What meets a tryptophan on a mostly polar surface?

A single tryptophan gives this binding site its character. It is the only one in the target, and it sits on a helix among glutamates, glutamines, a lysine and a few small residues. The target is an insect (Hexapoda) acylphosphatase, a member of a family of small enzymes that split acyl phosphates. The binder is a nanobody, and both chains are numbered sequentially from the first residue shown. Structures and outcomes here are computed by a structural model, not measured; they are plausible, but no experiment has checked them.

Target sequence: MSSSSSSEEGLVRVDFKVFGRVQGVFFRKFTQKEGRTLGLRGYCRNTSEGTVAGVLEGPIAKVEQMKGWLQTVGSPQSRIDRAEFSLATPIPDYSFKGLFGIERTL

Starting nanobody: QVQLVESGGGLVQAGDSLRLSCAASGRTSSILYMGWFRQAPGKERERVASINVLTGRTDYADSVKGRFTISRDNAKRTLYLQMNTLKPEDTAVYYCAAWVPFSGLYWGQGTQVTVSS

Predicted starting complex, target first:
Amino acid sequence: MSSSSSSEEGLVRVDFKVFGRVQGVFFRKFTQKEGRTLGLRGYCRNTSEGTVAGVLEGPIAKVEQMKGWLQTVGSPQSRIDRAEFSLATPIPDYSFKGLFGIERTL
Amino acid sequence: QVQLVESGGGLVQAGDSLRLSCAASGRTSSILYMGWFRQAPGKERERVASINVLTGRTDYADSVKGRFTISRDNAKRTLYLQMNTLKPEDTAVYYCAAWVPFSGLYWGQGTQVTVSS
């Protein structure tokens, strides 16, 4: 009768930064598409250092899938040198109202 | 926890085909993505093709789309790259890679492909 006992049911947040030839190659558009396909919320943006950075929020299994995508797939014209990720932090609810988005460069 | 060994490279003429193989061993049931990368002398390593092990979805770099095909034999735990219509620009060391959730990205030692004109 009890509710779930799964350790994978909660939401997590991971911040990320992707290095390489990742600007001017539609990387953010493909990242948005994949994030939405996985049901993640968050965003990505270009940075002044030439990287793409952002936030992933969702179930840990889907976040792990997205981390794999960011390191092994990317957009067709990108060259991914490496990606950096924060530790996954449990969150009580999503910080973002809508689907995974693209934000302006700050 | 995962070991990857590539084979099938060699010296070929432009227009030829080659098939690369990557044998995976160890804790292979945990692999979520596999892929082929390549690195030519003096250049950065670039993604050639990838496959999602759960869904079978494949993705290709624009430079190889239509010429290369990635596939996987689950029973043998082997990843393949069929390379058709090879060009001198395809000359590189080709690496197999595997992504394991919570563990990271694993690389093979590479296999040389040389395409002469």
């Amino acid at each position: 009768m009890s509710s779930s006992s799964s350790s994978e049911e909660g939401l997590v947040r991971v911040d990320f930064k992707v290095f390489g030839r990742v600007q001017g190659v539609f990387f953010r558009k493909f990242t948005q598409k994949e994030g939405r396909t996985l049901g993640l919320r968050g965003y990505c943006r270009n940075t002044s250092e030439g990287t793409v950075a952002g936030v992933l929020e969702g179930p840990i299994a889907k976040v792990e899938q997205m981390k794999g995508w960011l390191q092994t797939v990317g957009s067709p014209q990108s060259r991914i040198d490496r990606a950096e990720f924060s530790l996954a932090t449990p969150i009580p609810d999503y910080s973002f109202k809508g689907l995974f988005g693209i934000e302006r460069t700050l | 926890q995962v070991q990857l060994v590539e084979s099938g490279g060699g010296l070929v003429q432009a227009g030829d085909s080659l098939r690369l193989s990557c044998a995976a061993s160890g804790r292979t049931s945990s692999i979520l993505y596999m892929g082929w990368f390549r690195q030519a002398p003096g250049k950065e390593r670039e993604r050639v093709a990838s496959i999602n092990v759960l869904t079978g979805r494949t993705d290709y770099a624009d430079s190889v789309k239509g010429r290369f095909t990635i596939s996987r034999d689950n029973a043998k735990r082997t990843l393949y790259l069929q390379m058709n219509t090879l060009k001198p620009e395809d000359t590189a060391v080709y690496y197999c890679a595997a992504w394991v959730p919570f563990s990271g990205l694993y690389w093979g030692q590479g296999t040389q492909v040389t395409v002469s004109s």

The tryptophan is the target's Trp69. In the starting design, the binder's Tyr33 in CDR1 lies against it, while the binder's Arg57 in CDR2 forms a salt bridge with the target's Glu34. CDR3 covers the helix around the target's Glu64, Lys67, Gly68 and Gln71. Each mutant below is compared with the running best, which at first is the starting design.

Consider two CDR3 substitutions, Trp99 to Tyr and Pro101 to Ala. The binder's Trp99 hydrogen-bonds through its side chain to the backbone of the target's Glu64 and rests on Lys67, Gly68 and Gln71; Pro101 makes only slight contact with Glu64. Does the pair help?

Prediction: The mutant is predicted to impair binding, and the running best stays. The model finds no reliable placement for it, so there are no new contacts to explain the result or divide the blame.

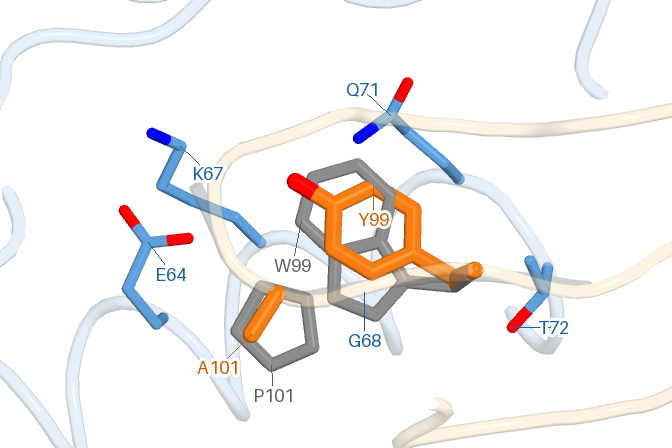
Trp99 to Tyr and Pro101 to Ala, laid onto the earlier design's pose, near the target's Glu64, Lys67, Gly68, Gln71 and Thr72; old side chains are gray, new ones orange and target residues blue. Here and below, any dashes link polar atoms that lie close in one sampled model; only those that persist from model to model count as bonds in the text.

Now take Leu32 to Lys in CDR1 with Ser50 to Asn in CDR2. The binder's Leu32 sits against the target's Gln65, and Ser50 lightly meets Thr72 and Val73. What follows from a charge at one site and a larger polar group at the other?

Prediction: This is a poorer predicted binder, so nothing is carried forward. Again the placement is unreliable. Lysine gives up leucine's nonpolar surface, which may matter, but the two substitutions cannot be separated.

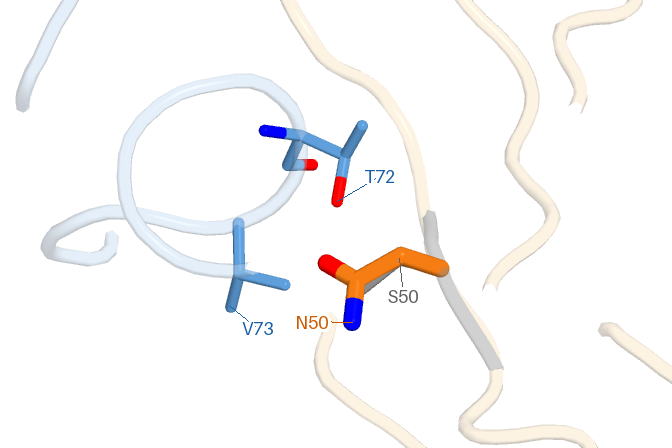
Ser50 to Asn, laid onto the earlier design's pose, near the target's Thr72 and Val73.

Suppose Tyr33 becomes Arg and Trp99 becomes Phe. The binder's Tyr33 hydrogen-bonds through its side chain to the backbone of the target's Gln65 and lies against Gln65, Gly68, Trp69 and Val73. Trp99 has the Glu64 hydrogen bond and helix contacts already described. Can this mutant hold the site?

Prediction: The calculation disfavors it, and the starting design remains the running best. No dependable pose emerges. One likely factor is that phenylalanine has no side-chain group to replace tryptophan's hydrogen bond, though the change at Tyr33 may weigh as much.

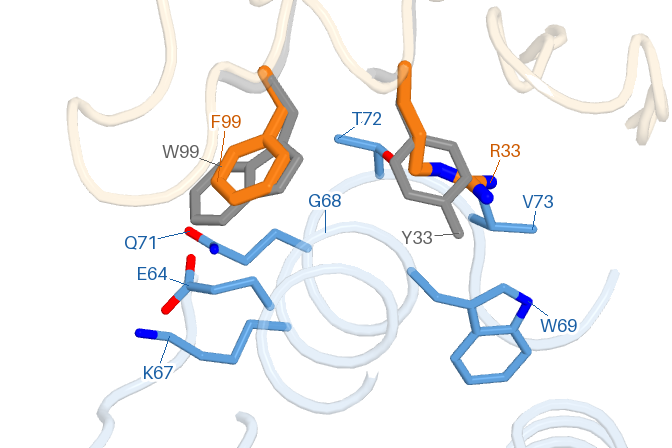
Tyr33 to Arg and Trp99 to Phe, laid onto the earlier design's pose, near the target's Glu64, Lys67, Gly68, Trp69, Gln71, Thr72 and Val73.

What if Tyr33 becomes Glu instead, together with Ser50 to Ala? The old contacts are the same: the binder's Tyr33 on Gln65, Gly68, Trp69 and Val73 of the target, and Ser50 lightly on Thr72 and Val73.

Prediction: Binding is predicted to be impaired, and the running best does not change. The model cannot place this mutant reliably either. Glutamate swaps an aromatic ring for a charge where tyrosine had met Trp69 and Val73, a probable but unproven cause.

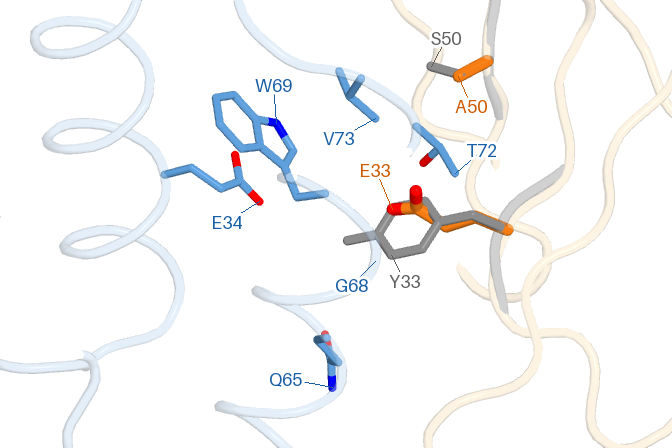
Tyr33 to Glu and Ser50 to Ala, laid onto the earlier design's pose, near the target's Glu34, Gln65, Gly68, Trp69, Thr72 and Val73.

Next, Asp59 to Phe in CDR2 is combined with Trp99 to Tyr in CDR3. The binder's Asp59 lies against the target's Val73; Trp99 still holds the Glu64 backbone and covers Lys67, Gly68 and Gln71. How does this mutant compare?

Prediction: It is a far better predicted binder and becomes the running best. Phe59 keeps the contact with Val73, and Tyr99 keeps its helix contacts while hydrogen-bonding to Glu64 itself. Tyr33 loses its hydrogen bond and packing at Gln65. A nonpolar ring probably suits Val73 better than a charged aspartate, but the pair shares the credit.

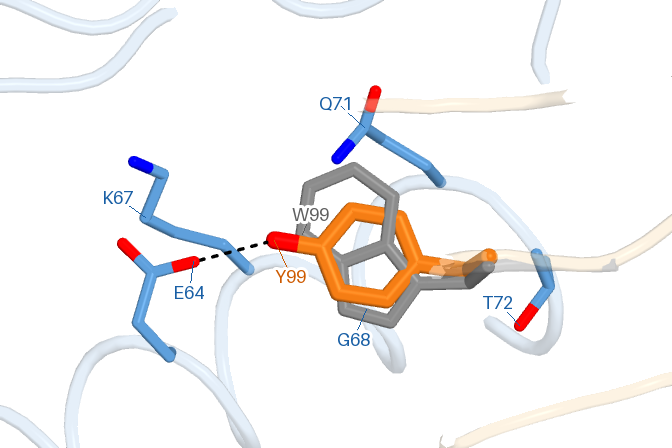
Trp99 to Tyr, near the target's Glu64, Lys67, Gly68, Gln71 and Thr72.

With Phe59 and Tyr99 in place, change only Tyr99 to Asn. The binder's Tyr99 hydrogen-bonds to the target's Glu64 and covers Lys67, Gly68 and Gln71. Is a small polar side chain enough here?

Prediction: The calculation strongly disfavors it, and the running best stays. Asn99 keeps just one hydrogen bond, to Gln71. Asparagine is smaller and has no ring, which likely explains the lost coverage of the helix. As a single substitution, this result belongs to position 99 alone.

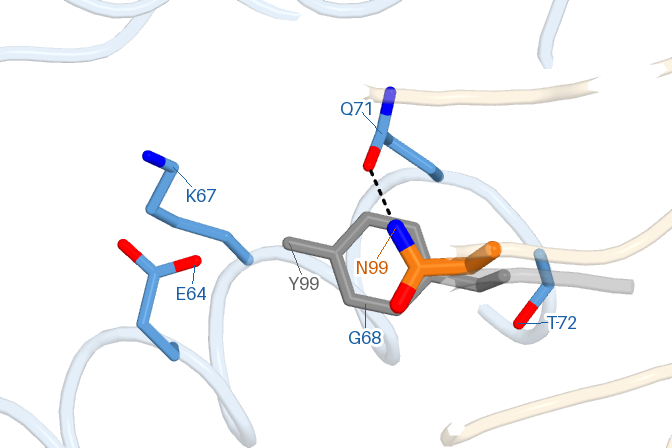
Tyr99 to Asn, near the target's Glu64, Lys67, Gly68, Gln71 and Thr72.

Could a long, flexible, nonpolar side chain do the job? Here Tyr99 becomes Met and Ser50 becomes Glu. In the running best, the binder's Ser50 hydrogen-bonds through its side chain to the backbone of the target's Thr72, and Tyr99 has the contacts just listed.

Prediction: Binding is predicted to be greatly impaired, so neither substitution is kept. No trustworthy pose results. Methionine cannot replace tyrosine's hydrogen bond to Glu64, which may contribute, but the charge at position 50 is a second suspect.

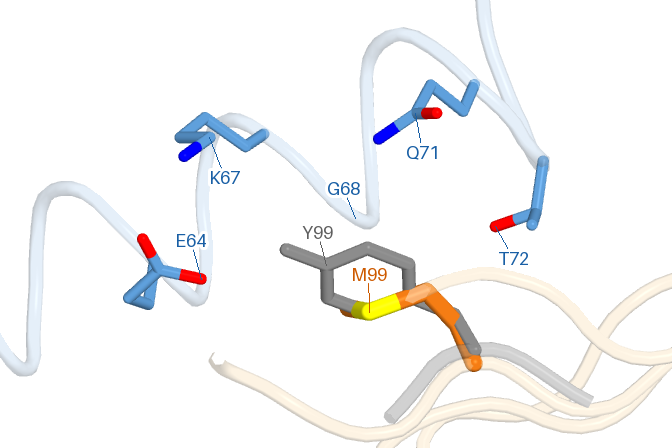
Tyr99 to Met, laid onto the earlier design's pose, near the target's Glu64, Lys67, Gly68, Gln71 and Thr72.

Asparagine returns at position 99, now with Leu105 to His, also in CDR3. The binder's Leu105 only grazes the target's Gln71 and Thr72, while Tyr99 covers the helix as before. What does the combination do?

Prediction: This is a much poorer predicted binder, and the running best stands. The model offers no reliable placement. Losing the tyrosine ring is again a likely cause; histidine's share is unknown.

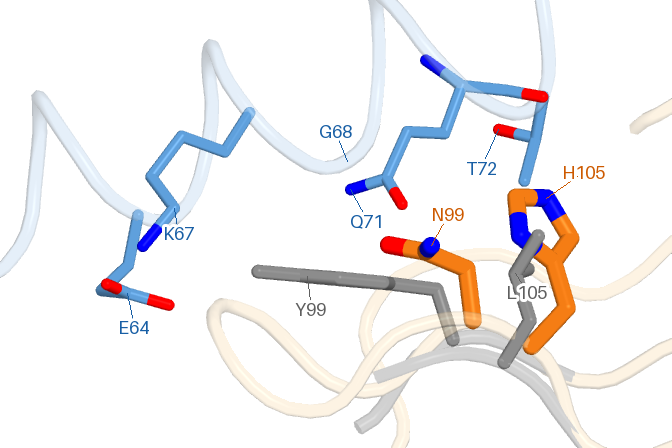
Tyr99 to Asn and Leu105 to His, laid onto the earlier design's pose, near the target's Glu64, Lys67, Gly68, Gln71 and Thr72.

Turn to two CDR2 residues, with Asn52 to Ser and Thr55 to Ser. Neither old side chain has a lasting contact with the target. Can such substitutions matter?

Prediction: The calculation favors this mutant, which becomes the running best. Neither serine touches the target steadily. Elsewhere, the binder's Tyr33 regains packing against Gln65 while Tyr99 loses it against Gln71. These contacts do not explain the gain.

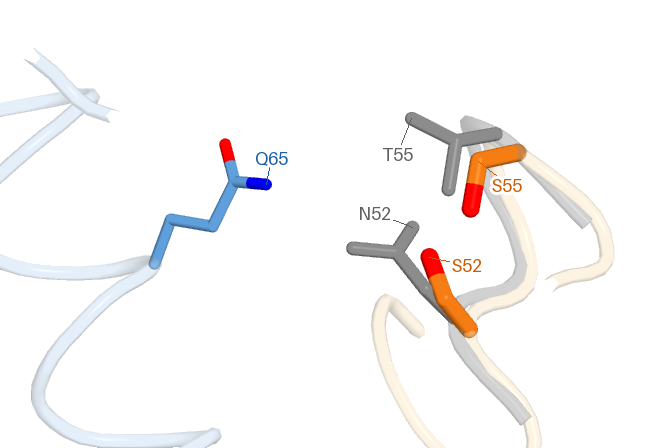
Asn52 to Ser and Thr55 to Ser, near the target's Gln65.

Now exchange one nonpolar side chain for another at two places: Phe59 to Leu and Leu105 to Met. The binder's Phe59 lies against the target's Val73, and Leu105 against Gln71. Is shape decisive?

Prediction: The mutant comes out about level with the running best, which is kept. Leu59 touches Val73 and Pro76, and Met105 touches Gln71 and Thr72, but Ser50 loses its hydrogen bond to Thr72 and Asp62 its contacts with Pro76. Gains and losses may simply offset each other.

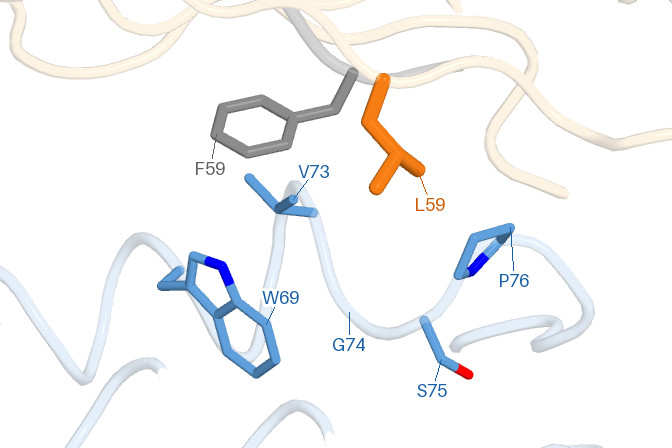
Phe59 to Leu, near the target's Trp69, Val73, Gly74, Ser75 and Pro76.

Consider Tyr99 to Phe with Phe102 to Gly, both in CDR3. The binder's Tyr99 hydrogen-bonds to the target's Glu64, including its backbone, and rests on Lys67 and Gly68. Phe102 covers Ile60 and Glu64, and its own backbone hydrogen-bonds to Glu64. What is lost?

Prediction: The mutant is predicted to impair binding and is not carried forward. Phe99 still covers Lys67 and Gly68 but has no hydrogen bonds; Gly102 keeps only its backbone hydrogen bond. Missing polar contact and missing nonpolar bulk are both reasonable causes, and they arrive together.

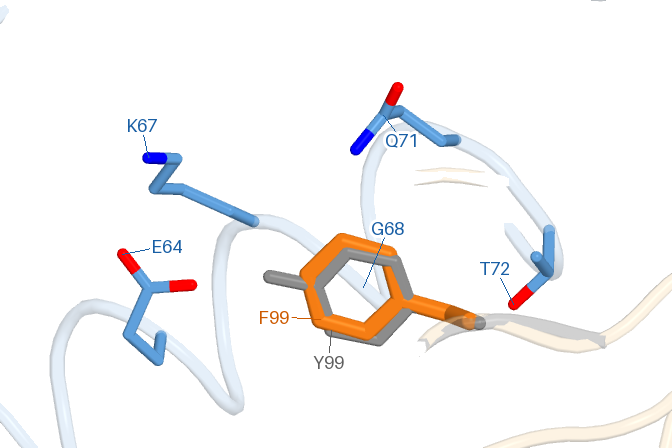
Tyr99 to Phe, near the target's Glu64, Lys67, Gly68, Gln71 and Thr72.

What happens when Ser50 becomes Gly and Phe102 becomes Tyr? The binder's Ser50 hydrogen-bonds to the backbone of the target's Thr72, and Phe102 covers Ile60 and Glu64 as before.

Prediction: Binding is predicted to be much weaker, and the running best remains. Gly50 has no steady contact, whereas Tyr102 keeps all those of Phe102. Contacts from Tyr33 to Thr72, Tyr99 to Lys67 and Pro101 to Glu64 also disappear. Glycine has no side chain to replace serine's hydrogen bond, a likely part of the loss.

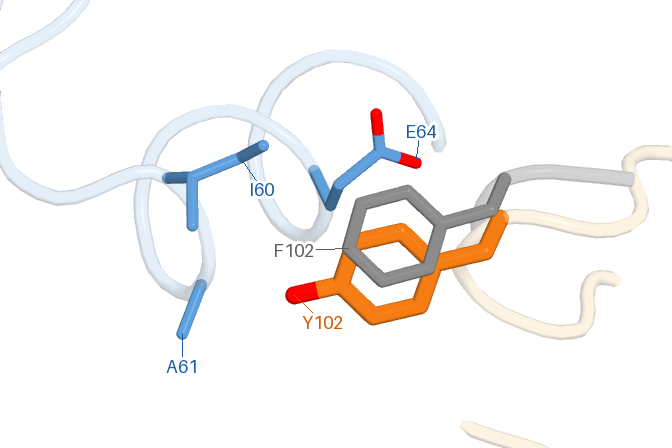
Phe102 to Tyr, near the target's Ile60, Ala61 and Glu64.

Phe102 to Tyr appears again, this time with Leu105 to Pro. The binder's Phe102 still covers the target's Ile60 and Glu64, and Leu105 lies against Gln71. Does the new partner change the answer?

Prediction: The calculation strongly disfavors this mutant too, so the running best is unchanged. Tyr102 hydrogen-bonds to Glu64 through its side chain but loses Ile60 and the backbone hydrogen bond, and Pro105 has only slight contact with Gln71 and Thr72. The added hydroxyl may fit poorly beside nonpolar Ile60, though proline could be equally responsible.

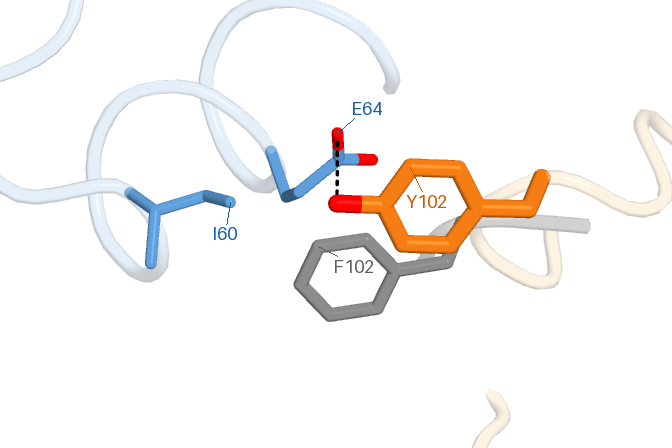
Phe102 to Tyr, near the target's Ile60 and Glu64.

Now a single CDR3 substitution, Pro101 to Lys. The binder's Pro101 lies against the target's Glu64. What does a long, positively charged side chain do there?

Prediction: It is a better predicted binder and becomes the running best. Lys101 still lies against Glu64, Leu32 now reaches Glu64, and Tyr99 regains Gln71 but loses its hydrogen bond to the Glu64 backbone. Opposite charges could help, yet no salt bridge appears, so the reason stays open.

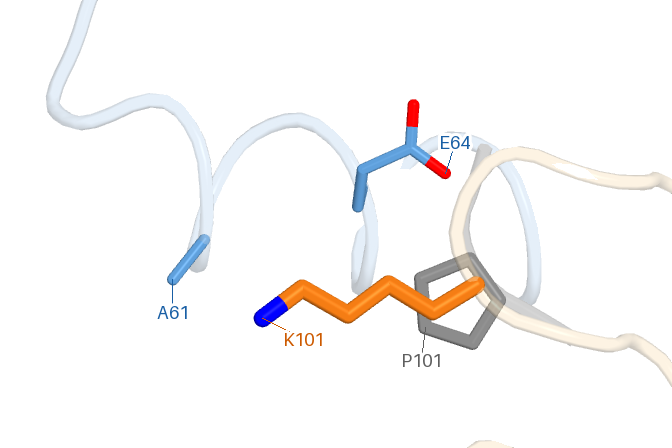
Pro101 to Lys, near the target's Ala61 and Glu64.

Is that lysine needed? Replace Lys101 with Ala, and Leu54 in CDR2 with Gly. The binder's Lys101 lies against the target's Glu64, and Leu54 against Gln65.

Prediction: Removing both side chains is predicted to improve binding, and this mutant becomes the running best. Gly54 has no steady contact and Ala101 has little, but Tyr33 gains a hydrogen bond to Gln65 and Tyr99 now lies against Glu64. Less bulk may let the tyrosines settle better. A charge at 101 is evidently not essential.

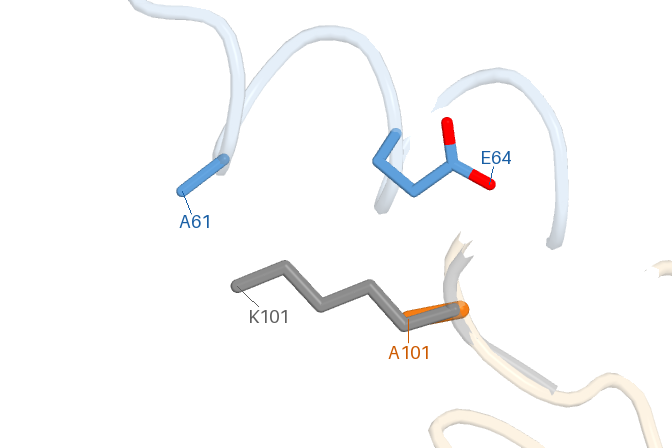
Lys101 to Ala, near the target's Ala61 and Glu64.

Try Val100 to His and Leu105 to Phe in CDR3. The binder's Val100 makes slight contact with the target's Glu64, and Leu105 with Gln71 and Thr72. Will a larger ring at 105 pay off?

Prediction: This is a far poorer predicted binder, and the running best stays. Phe105 does gain firm contact with Gln71 and Thr72, but His100 has none, Phe37 loses Thr72 and Tyr99 loses Gln71. The bulkier ring may crowd its neighbors, although histidine's part cannot be excluded.

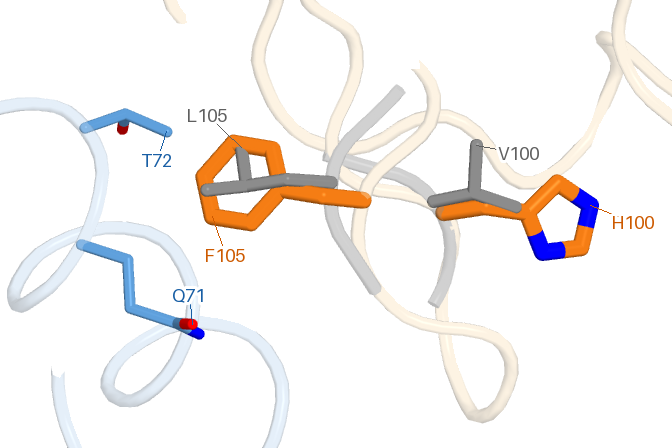
Leu105 to Phe and Val100 to His, near the target's Gln71 and Thr72.

Finally, replace only Tyr33 with Ile. The binder's Tyr33 hydrogen-bonds to the target's Gln65, including its backbone, and lies against Gln65, Gly68, Trp69, Thr72 and Val73. Is a nonpolar side chain sufficient beside Trp69?

Prediction: The calculation disfavors it, and the running best is kept. Ile33 still meets Gly68 and Trp69 but loses both hydrogen bonds and the other contacts. Isoleucine is smaller and lacks a hydroxyl, which fits the loss.

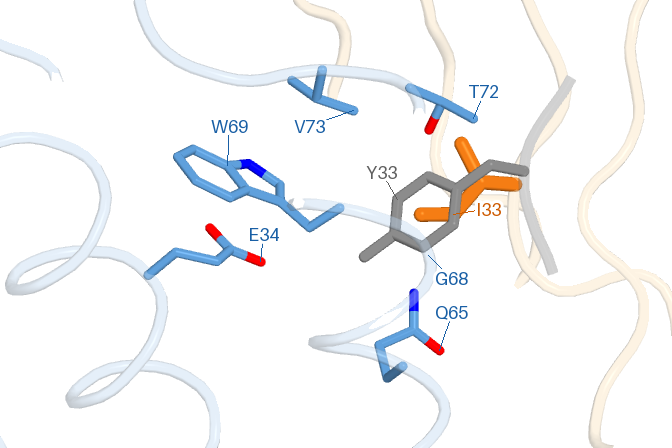
Tyr33 to Ile, near the target's Glu34, Gln65, Gly68, Trp69, Thr72 and Val73.

The overall best is therefore the mutant that brought in Gly54 and Ala101. It also carries Ser52, Ser55, Phe59 and Tyr99, and is a far better predicted binder than the starting design. Tyr99 and Ala101, disfavored together at the outset, are both in it, so a substitution's value can depend on its surroundings.

Final nanobody: QVQLVESGGGLVQAGDSLRLSCAASGRTSSILYMGWFRQAPGKERERVASISVGSGRTFYADSVKGRFTISRDNAKRTLYLQMNTLKPEDTAVYYCAAYVAFSGLYWGQGTQVTVSS

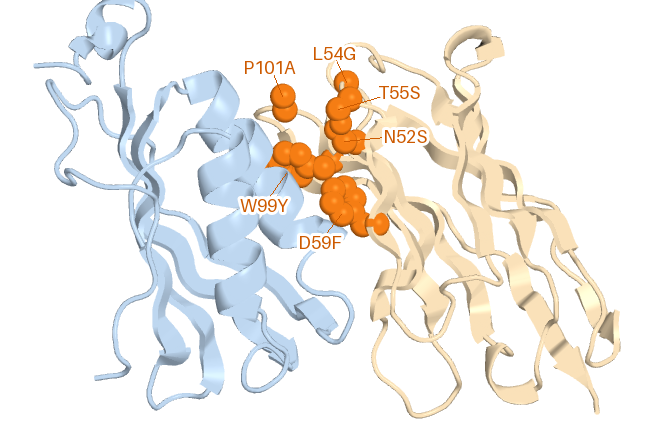
The whole final complex, with the target pale blue, the binder pale orange and the side chains that differ from the start shown as orange spheres.

What does this target want from a binder? The predictions favor tyrosine at position 33, where a ring and a hydroxyl serve Trp69 and Gln65 together; isoleucine alone does worse, and arginine and glutamate fail in pairs. They also favor tyrosine at 99, which spans Glu64 to Gln71. Asparagine there is costly by itself, and methionine and phenylalanine do poorly in company.

Near Val73, position 59 appears to want a nonpolar side chain, with phenylalanine and leucine about equal as far as a paired test can show. Serine at 50 is worth keeping for its hydrogen bond to Thr72, and phenylalanine at 102 for its cover of Ile60, though every alternative at these two was tested with a partner. Leucine at 105 is also the safer choice, with the same doubt. Arg57, facing Glu34, was never varied.

At 101, lysine improves on proline, and alanine does well beside Gly54, so neither charge nor bulk seems required. The serines at 52 and 55 show that residues without steady contact can still count. The predictions advise against trading the two tyrosines for small, charged or purely nonpolar side chains, and against judging a substitution by its new contacts alone.